The binder covered a helical surface of prefoldin subunit beta, a face that ran from a largely acidic patch, past threonine and methionine side chains, to a stretch rich in arginine. The binder was a nanobody, numbered here sequentially along its chain rather than by an antibody scheme. No affinities were measured: every structure and outcome below was a computed prediction.

Target sequence: MAKISPQMQQNLIQLQQLQQKMEILVTQRLQLDRELKETERALAELEPLDANALVYKTIGAILVKANRDKVKEELNDRKETLDMRIKTIMRQEERAKNDLEEKRKVVQAALQQSQVGGMGGGFPGPM

Starting nanobody: QVQLQESGGGLVQPGGSLRLSCAASGTTVRVNEMGWYRQAPGKERELVASIDYEGDTAYAESVEGRFTISRDNVKNTLYLQMNSLKPEDTAMYYCRDLTTLSWGQGTQVTVSS

This is the structural model for those sequences.
């Protein structure tokens, strides 16, 4: 690796940063997707119960008696916030995906020019 | 007892900016999930921005890039910076502590030429 230009080195660093950003966003979205599914299931279980139904919720290590309607309000709020957070992350994922694709094209074009017209296989690993 | 008091609303021209504040007492904005909601005439109240206890923010698509939620933990205050305001942003804006399920009283924002 004797002759990586400063510009190419910066491009490779930025490419790695975009890949890491993408991994973080996907992980966060998958966690929120699981929480949304759990919230929706809990709402479905509350739906057939009347206002006087005995409901408990977990606060740390303890179960606390809870009002059915207040728990429903809490879960509906949670669903709304999770939905918005998931959509926000999905938009960030799409932007990161597009940025990653554009950076890959820049690196690939620079590699092709340095190889005097030959198409190199993908670019080398980090550094 | 949790109390949330919004301020900073008013009349502004399209393209203008406003900063809403929500002063909190009886709760701590640093450790709670907080949100800004709005209700336009004849519409249901909708969530437009949230910030969780880790500082991660989320926005409704209609306001993303124009609105910024933030907090000042020293002043125990939640903010909504609203830029590039549109007539469609006209609404009563409410602060909510999503951890305690508490609402503020609201502050009116009117965007009109």
């Amino acid at each position: 690796m004797a002759k990586i230009s400063p510009q190419m080195q910066q491009n490779l660093i930025q490419l790695q940063q975009l890949q890491q950003k993408m991994e973080i966003l996907v992980t966060q979205r998958l966690q929120l997707d699981r929480e949304l599914k759990e919230t929706e299931r809990a709402l479905a279980e509350l739906e057939p119960l009347d206002a006087n139904a005995l409901v408990y919720k977990t606060i740390g290590a303890i179960l606390v008696k809870a009002n059915r309607d207040k728990v429903k309000e809490e879960l509906n709020d949670r669903k709304e916030t999770l939905d918005m957070r998931i959509k926000t992350i999905m938009r960030q994922e799409e932007r990161a995906k597009n940025d990653l694709e554009e950076k890959r094209k820049v690196v690939q074009a620079a590699l092709q020019q340095s190889q005097v017209g030959g198409m190199g296989g993908g670019f080398p690993g980090p550094m | 007892q949790v109390q949330l008091q919004e301020s900073g609303g008013g009349l502004v021209q399209p393209g203008g900016s406003l900063r809403l504040s929500c002063a909190a007492s009886g709760t701590t904005v640093r450790v709670n999930e907080m949100g800004w909601y709005r209700q336009a005439p004849g519409k249901e109240r909708e969530l437009v921005a949230s910030i969780d206890y880790e500082g991660d923010t989320a926005y409704a698509e209609s306001v993303e890039g124009r609105f910024t939620i933030s907090r000042d933990n020293v002043k125990n205050t939640l903010y909504l910076q609203m830029n590039s305001l549109k007539p469609e942003d006209t609404a009563m804006y409410y602060c909510r502590d999503l951890t305690t399920l508490s609402w503020g009283q609201g502050t009116q924002v009117t965007v009109s030429s």

At the acidic end of the starting model, the binder's CDR3 paired R96 with target E73 and D77 and rested L101 against E74. In the middle, framework L47 lay on target E80, T81 and M84, and A58 of CDR2 on M84, R85 and T88. Toward the basic end, binder D52 formed a salt bridge with target R85, the Y59 backbone hydrogen-bonded to T88 and R91, framework E61 lay against R91, and framework E64 paired with R91 and R95. Each mutant was made from, and compared with, the best design so far, called the incumbent. All mutations were in the binder.

The first mutant combined E33D in CDR1, A58D in CDR2 and L101H in CDR3. E33 had only grazed target R78, T81 and R85, while A58 had sat against M84, R85 and T88, and L101 against E74. It came out far behind in the prediction, with no reliable binding pose. Pressing a carboxylate against M84 may have been costly, but the three mutations could not be separated.

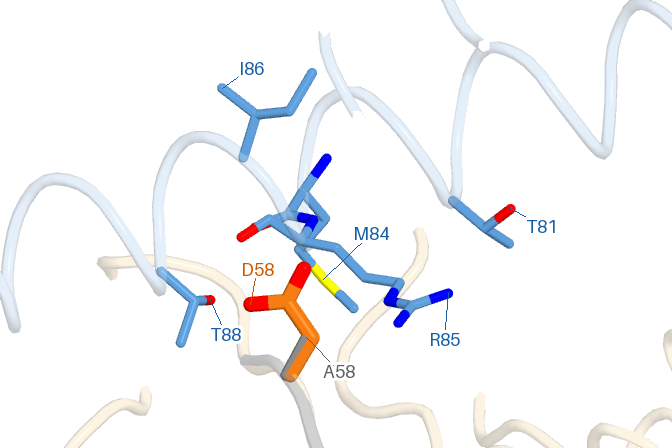
A58D laid onto the earlier pose near target M84, R85 and T88, with the old side chain in gray, the new one in orange and target residues in blue. Dashes in these pictures mark polar contacts in a single prediction; a bond that most other predictions lack is treated as absent in the text.

S50I, Y59H and L98H followed. S50 in CDR2 had brushed target M84 and R85, Y59 had made its backbone hydrogen bonds to T88 and R91, and L98 in CDR3 had lightly touched D77 and T81. Predicted binding was greatly reduced, and the model could not place the nanobody with confidence. Histidine could in principle make the same backbone bonds, so the original contacts offered no clear explanation.

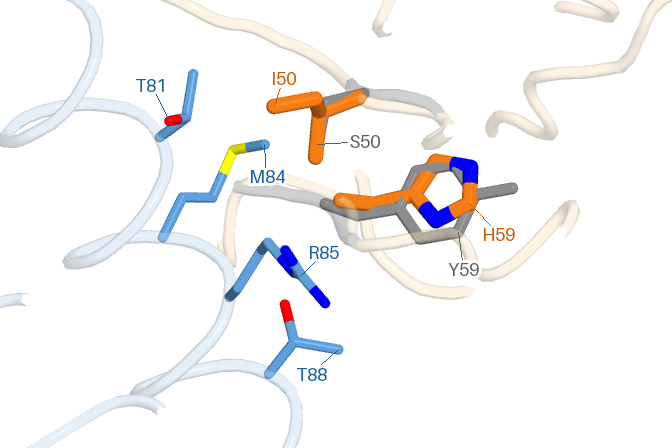
Y59H and S50I laid onto the earlier pose beside target T81, M84, R85 and T88.

A58V was tested alone, at the alanine nestled against target M84, R85 and T88. This mutant was predicted to bind far worse and had no dependable pose. Valine keeps the nonpolar character of alanine but branches close to the backbone, which suggested that there was little spare room against the helix.

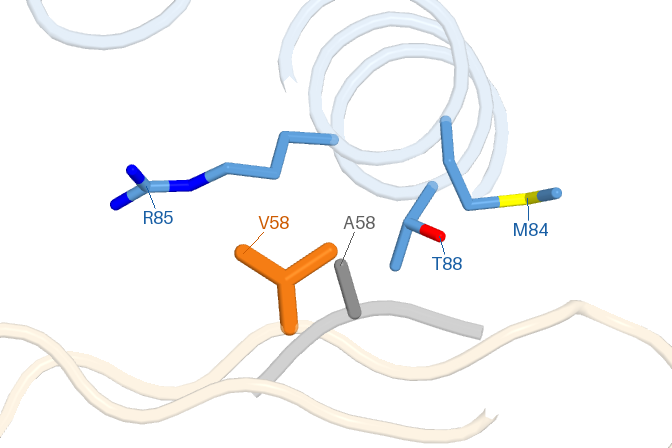
A58V beside target M84, R85 and T88.

E33Y, Y59S and L98V altered a glutamate lying loosely near target R78, T81 and R85, the tyrosine whose backbone bound T88 and R91, and a leucine at the edge of D77 and T81. The combination fell far behind in the prediction, without a settled pose. Losing the charge at 33, the ring at 59 or the reach at 98 could each have contributed.

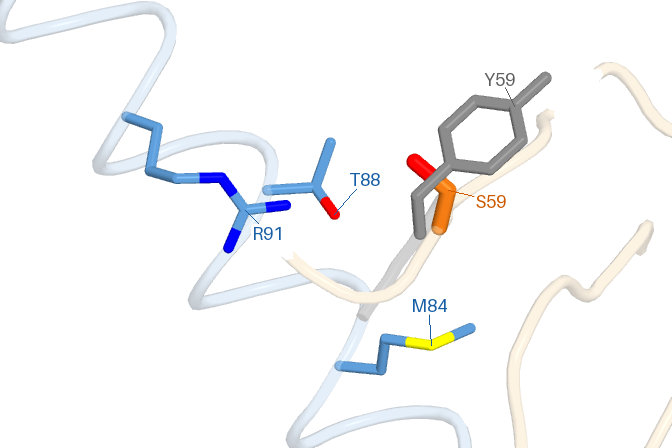
Y59S near target M84, T88 and R91.

Another mutant carried D52N and D56E in CDR2 with T99N in CDR3. D52 had held the salt bridge to target R85, D56 had only skimmed that arginine, and T99 had made no lasting contact. Predicted binding was improved, and this became the incumbent. The salt bridge had moved: E56 now paired with R85, N52 hardly touched it, and N99 stayed off the target. The longer glutamate may have met the arginine more comfortably, although no mutation was isolated.

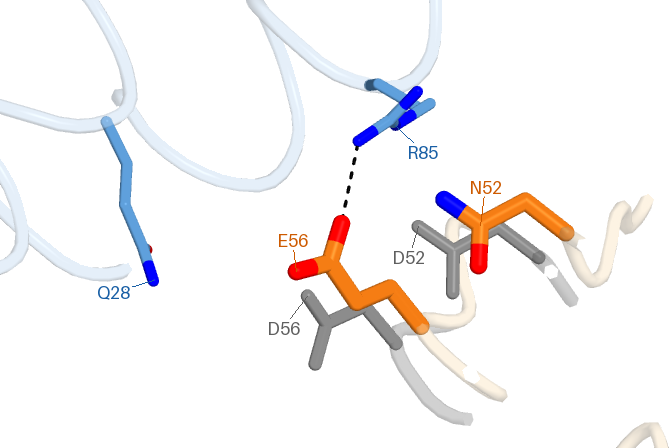
D56E and D52N with target Q28 and R85.

N52H, E56D and L101G were then introduced. N52 had grazed target R85, E56 had paired with it, and L101 had by now spread over K70, E73 and E74. Predicted binding was essentially unchanged, so the incumbent stayed. H52 lay against R85 and D56 kept the salt bridge, showing that either acid could serve in the model. G101 made no steady contact, binder R96 lost its bridge to E73, and L98 moved from D77 to T81. Either the L101 contacts were dispensable, or gains elsewhere offset their loss.

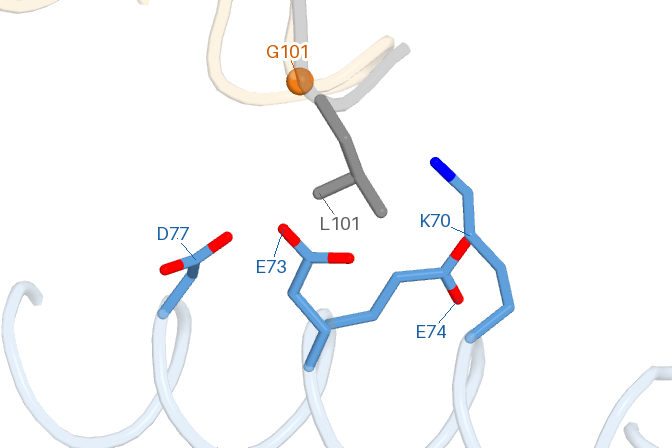
L101G near target K70, E73, E74 and D77.

Y59F, L98R and L101Y changed the residue backbone-bonded to target T88 and R91 and the leucines resting on D77 and on K70, E73 and E74. The mutant was predicted to bind much worse, and no credible pose emerged. Arginine might seem a natural partner for D77, but binder R96 already served that residue, and a second positive charge nearby may have been unwelcome. The other mutations could equally have been responsible.

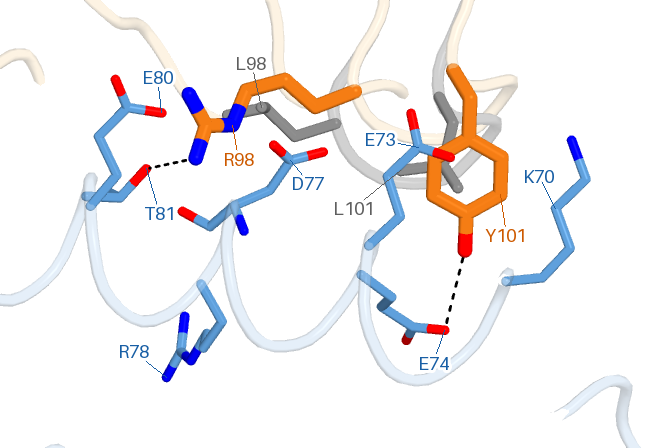
L101Y and L98R along the target stretch from K70 to T81.

E33D was next examined by itself. In the incumbent, E33 lay against target T81 and hydrogen-bonded to it. Predicted binding was sharply reduced, and the pose became uncertain. Since aspartate keeps the charge but is shorter by a methylene, the likely requirement was enough reach to meet the threonine hydroxyl.

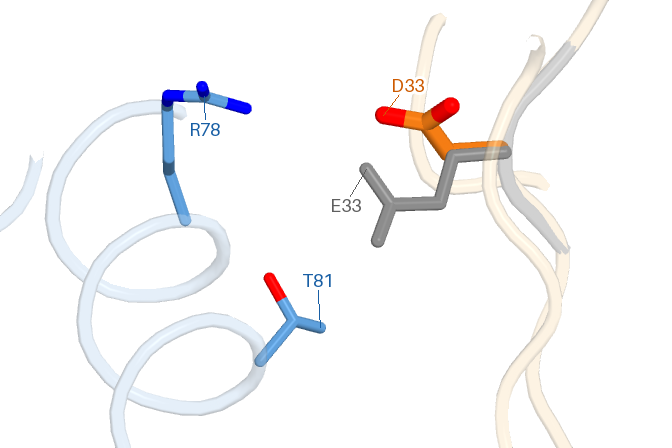
E33D laid onto the earlier pose near target R78 and T81.

A58V was combined with L98D and L101R, replacing side chains that had touched, respectively, target M84 and R85, D77, and the K70, E73 and E74 patch. This mutant came out far behind in the prediction and lacked a trustworthy pose. A58V had been damaging alone in the starting design and might have sufficed here, while an aspartate beside D77 would be expected to add repulsion.

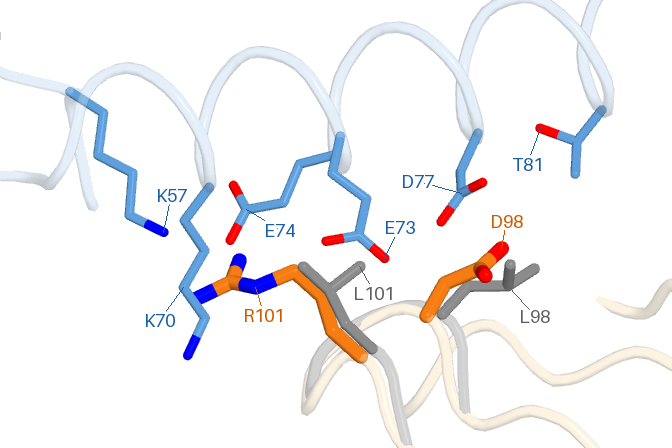
L101R and L98D laid onto the earlier pose near target K70, E73, E74, D77 and T81.

R96T replaced the CDR3 arginine that formed salt bridges with target E73 and D77. The mutant was predicted to bind far worse, with no convincing placement on the target. Those acids lie about a helical turn apart, where a long cationic side chain can reach both. Short, neutral threonine presumably left this end of the interface unanchored.

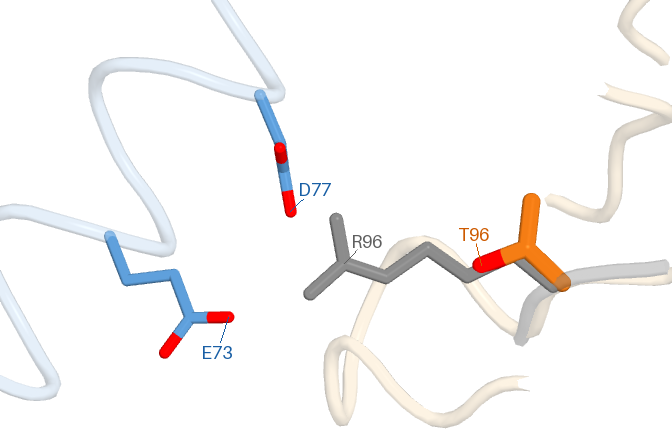
R96T laid onto the earlier pose opposite target E73 and D77.

L98Y changed only the leucine resting on target D77. It came out ahead in the prediction and was carried forward. The tyrosine covered T81 as well as D77, and the binder's framework Y37 now lay against target E80 and hydrogen-bonded to it. A broad, uncharged ring probably suited this polar surface, and may have seated the neighbouring framework more closely.

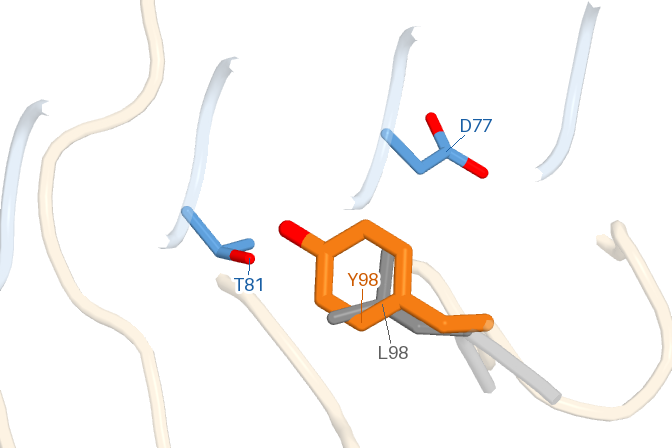
L98Y beside target D77 and T81.

E56D, Y59P and Y98H altered the salt bridge partner of target R85, the residue backbone-bonded to T88 and R91, and the new ring over D77 and T81. Predicted binding was greatly reduced, and no pose could be trusted. Proline was a natural suspect because it lacks an amide hydrogen and constrains the backbone, whereas E56D had been tolerated in another combination. The smaller ring at 98 may also have mattered.

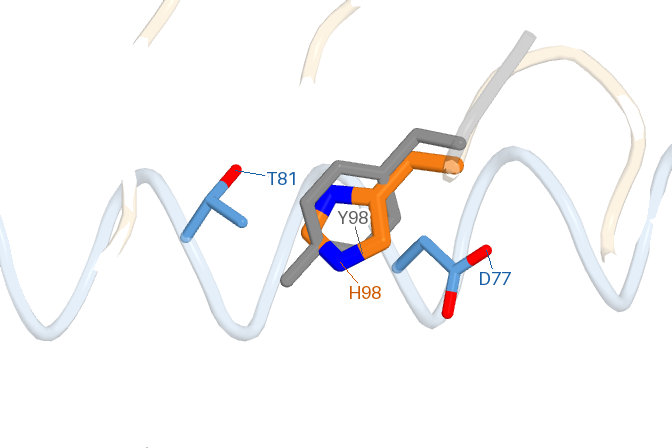
Y98H laid onto the earlier pose near target D77 and T81.

The same positions were mutated as E56Y, Y59F and Y98Q, again involving the links to target R85, to T88 and R91, and to D77 and T81. This mutant was predicted to bind worse, and was dropped. Y56 scarcely reached R85, while F59 preserved the backbone hydrogen bonds. Q98 lay on D77 and hydrogen-bonded to T81, but binder E33 lost its own bond to that threonine. The missing salt bridge and the loss of the ring at 98 were both plausible costs.

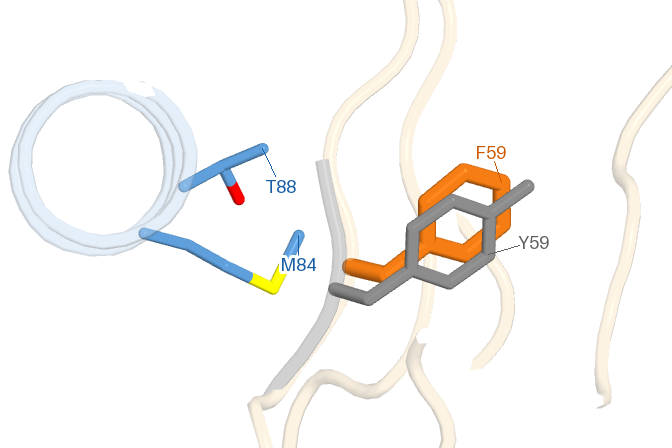
Y59F near target M84 and T88.

A58Y, Y59F and L101Q replaced the alanine against target M84 and R85, the tyrosine bonded to T88 and R91, and the leucine over K70, E73 and E74. The mutant finished far behind in the prediction. Yet Y58 touched M84, R85 and T88 and hydrogen-bonded to R85, and F59 kept its backbone bonds, although Q101 reached only E73. These contacts did not readily explain so large a drop. Strain from added bulk at 58 would be consistent with the valine result.

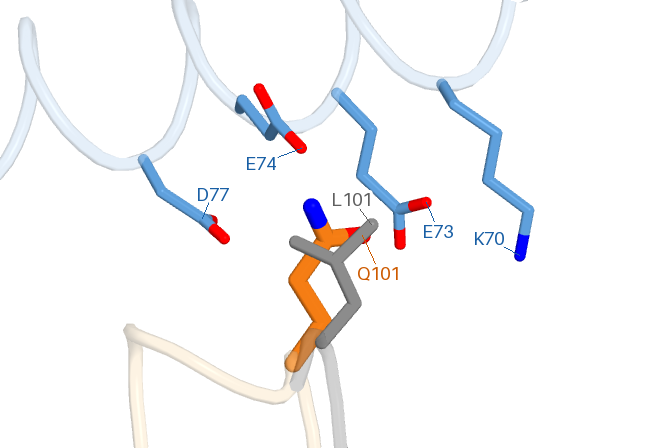
L101Q near target K70, E73, E74 and D77.

N52T, Y59R and Y98E were tried together. N52 no longer made steady contact, Y59 still bound target T88 and R91 through its backbone, and Y98 covered D77 and T81. Predicted binding was much reduced, leaving the pose unresolved. Like-charge repulsion was a possible cause at both sites, with arginine introduced near R91 and glutamate near D77.

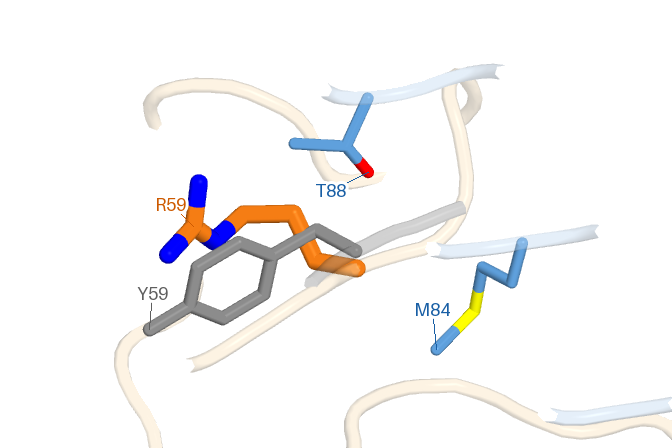
Y59R laid onto the earlier pose near target M84 and T88.

S50M, A58T and L101N changed a serine grazing target T81 and M84, the alanine on M84 and R85, and the leucine on K70, E73 and E74. The mutant was predicted to bind far worse. Its pose shifted: M50 pressed on T81 and M84, while T58 lay on M84 and K87 and hydrogen-bonded to T88 and R91. N101 lost steady contact, the binder's E33 no longer bonded to T81, and its Y37 left E80. Extra bulk in the centre probably displaced the nanobody, at a cost the new contacts did not repay.

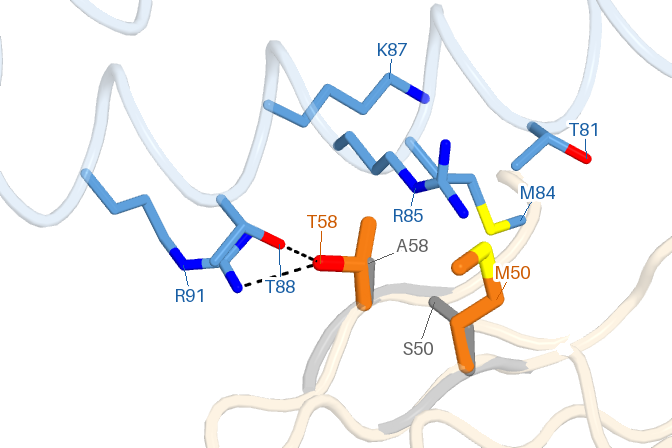
A58T and S50M, with the old binder laid onto the new pose, near target T81, M84, K87, T88 and R91.

N32S in CDR1 was combined with S50T and Y59W. N32 had made no lasting contact, S50 had brushed target T81 and M84, and Y59 had bound T88 and R91 through its backbone. The mutant came out ahead in the prediction and replaced the incumbent. S32 remained off the target, T50 settled against T81, and W59 kept the backbone bonds while adding contact with T88. Both enlargements may have filled available space without disturbing the pose, though their contributions were not separated.

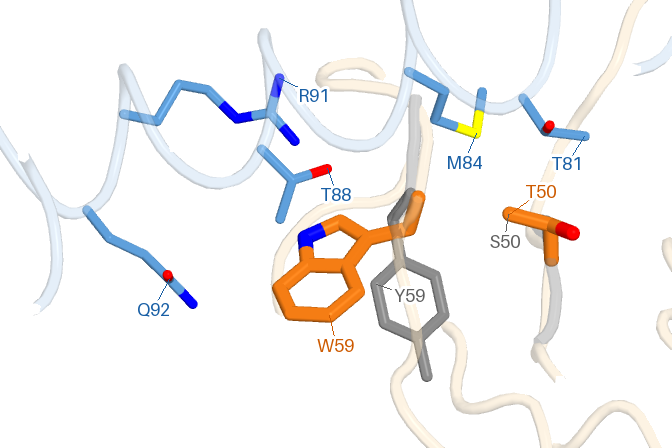
Y59W and S50T with target T81, M84, T88, R91 and Q92.

This mutant was the best design overall, carrying N32S, S50T, D52N, D56E, Y59W, L98Y and T99N. It was predicted to bind far better than the starting nanobody, with a confidently modelled interface.

Final nanobody: QVQLQESGGGLVQPGGSLRLSCAASGTTVRVSEMGWYRQAPGKERELVATINYEGETAWAESVEGRFTISRDNVKNTLYLQMNSLKPEDTAMYYCRDYNTLSWGQGTQVTVSS

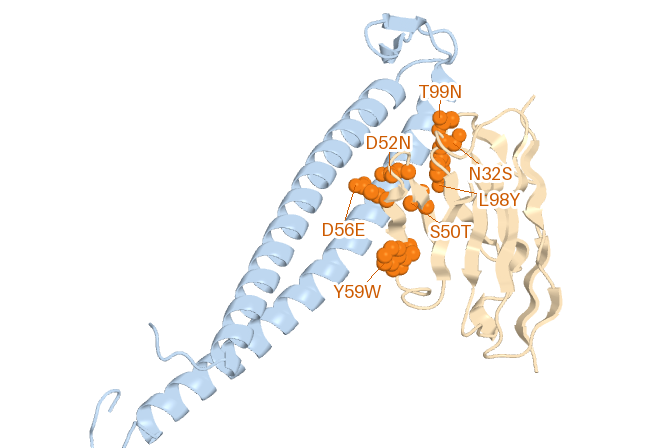
The whole final complex, with the target in pale blue, the binder in pale orange and side chains that differ from the start as orange spheres.

Taken together, the predictions favored a binder whose charges complemented the helix: R96 opposite target E73 and D77, an acid at 56 opposite R85, and E64, never varied, opposite R91 and R95. Between these anchors they favored a glutamate at 33 long enough to reach target T81, an uncharged tyrosine at 98 over D77 and T81, and a small alanine at 58 against M84 and R85, with framework Y37 and L47 resting on the same central face. Single mutations supported the choices at 33, 58, 96 and 98. Threonine at 50 and tryptophan at 59, its backbone bonded to target T88 and R91, were favored only in combination, and the need for leucine at 101 was less certain. The predictions argued against shortening E33, removing the charge at 96 or enlarging A58 and, more tentatively, against proline at 59, a charge at 98 or much added bulk at 50.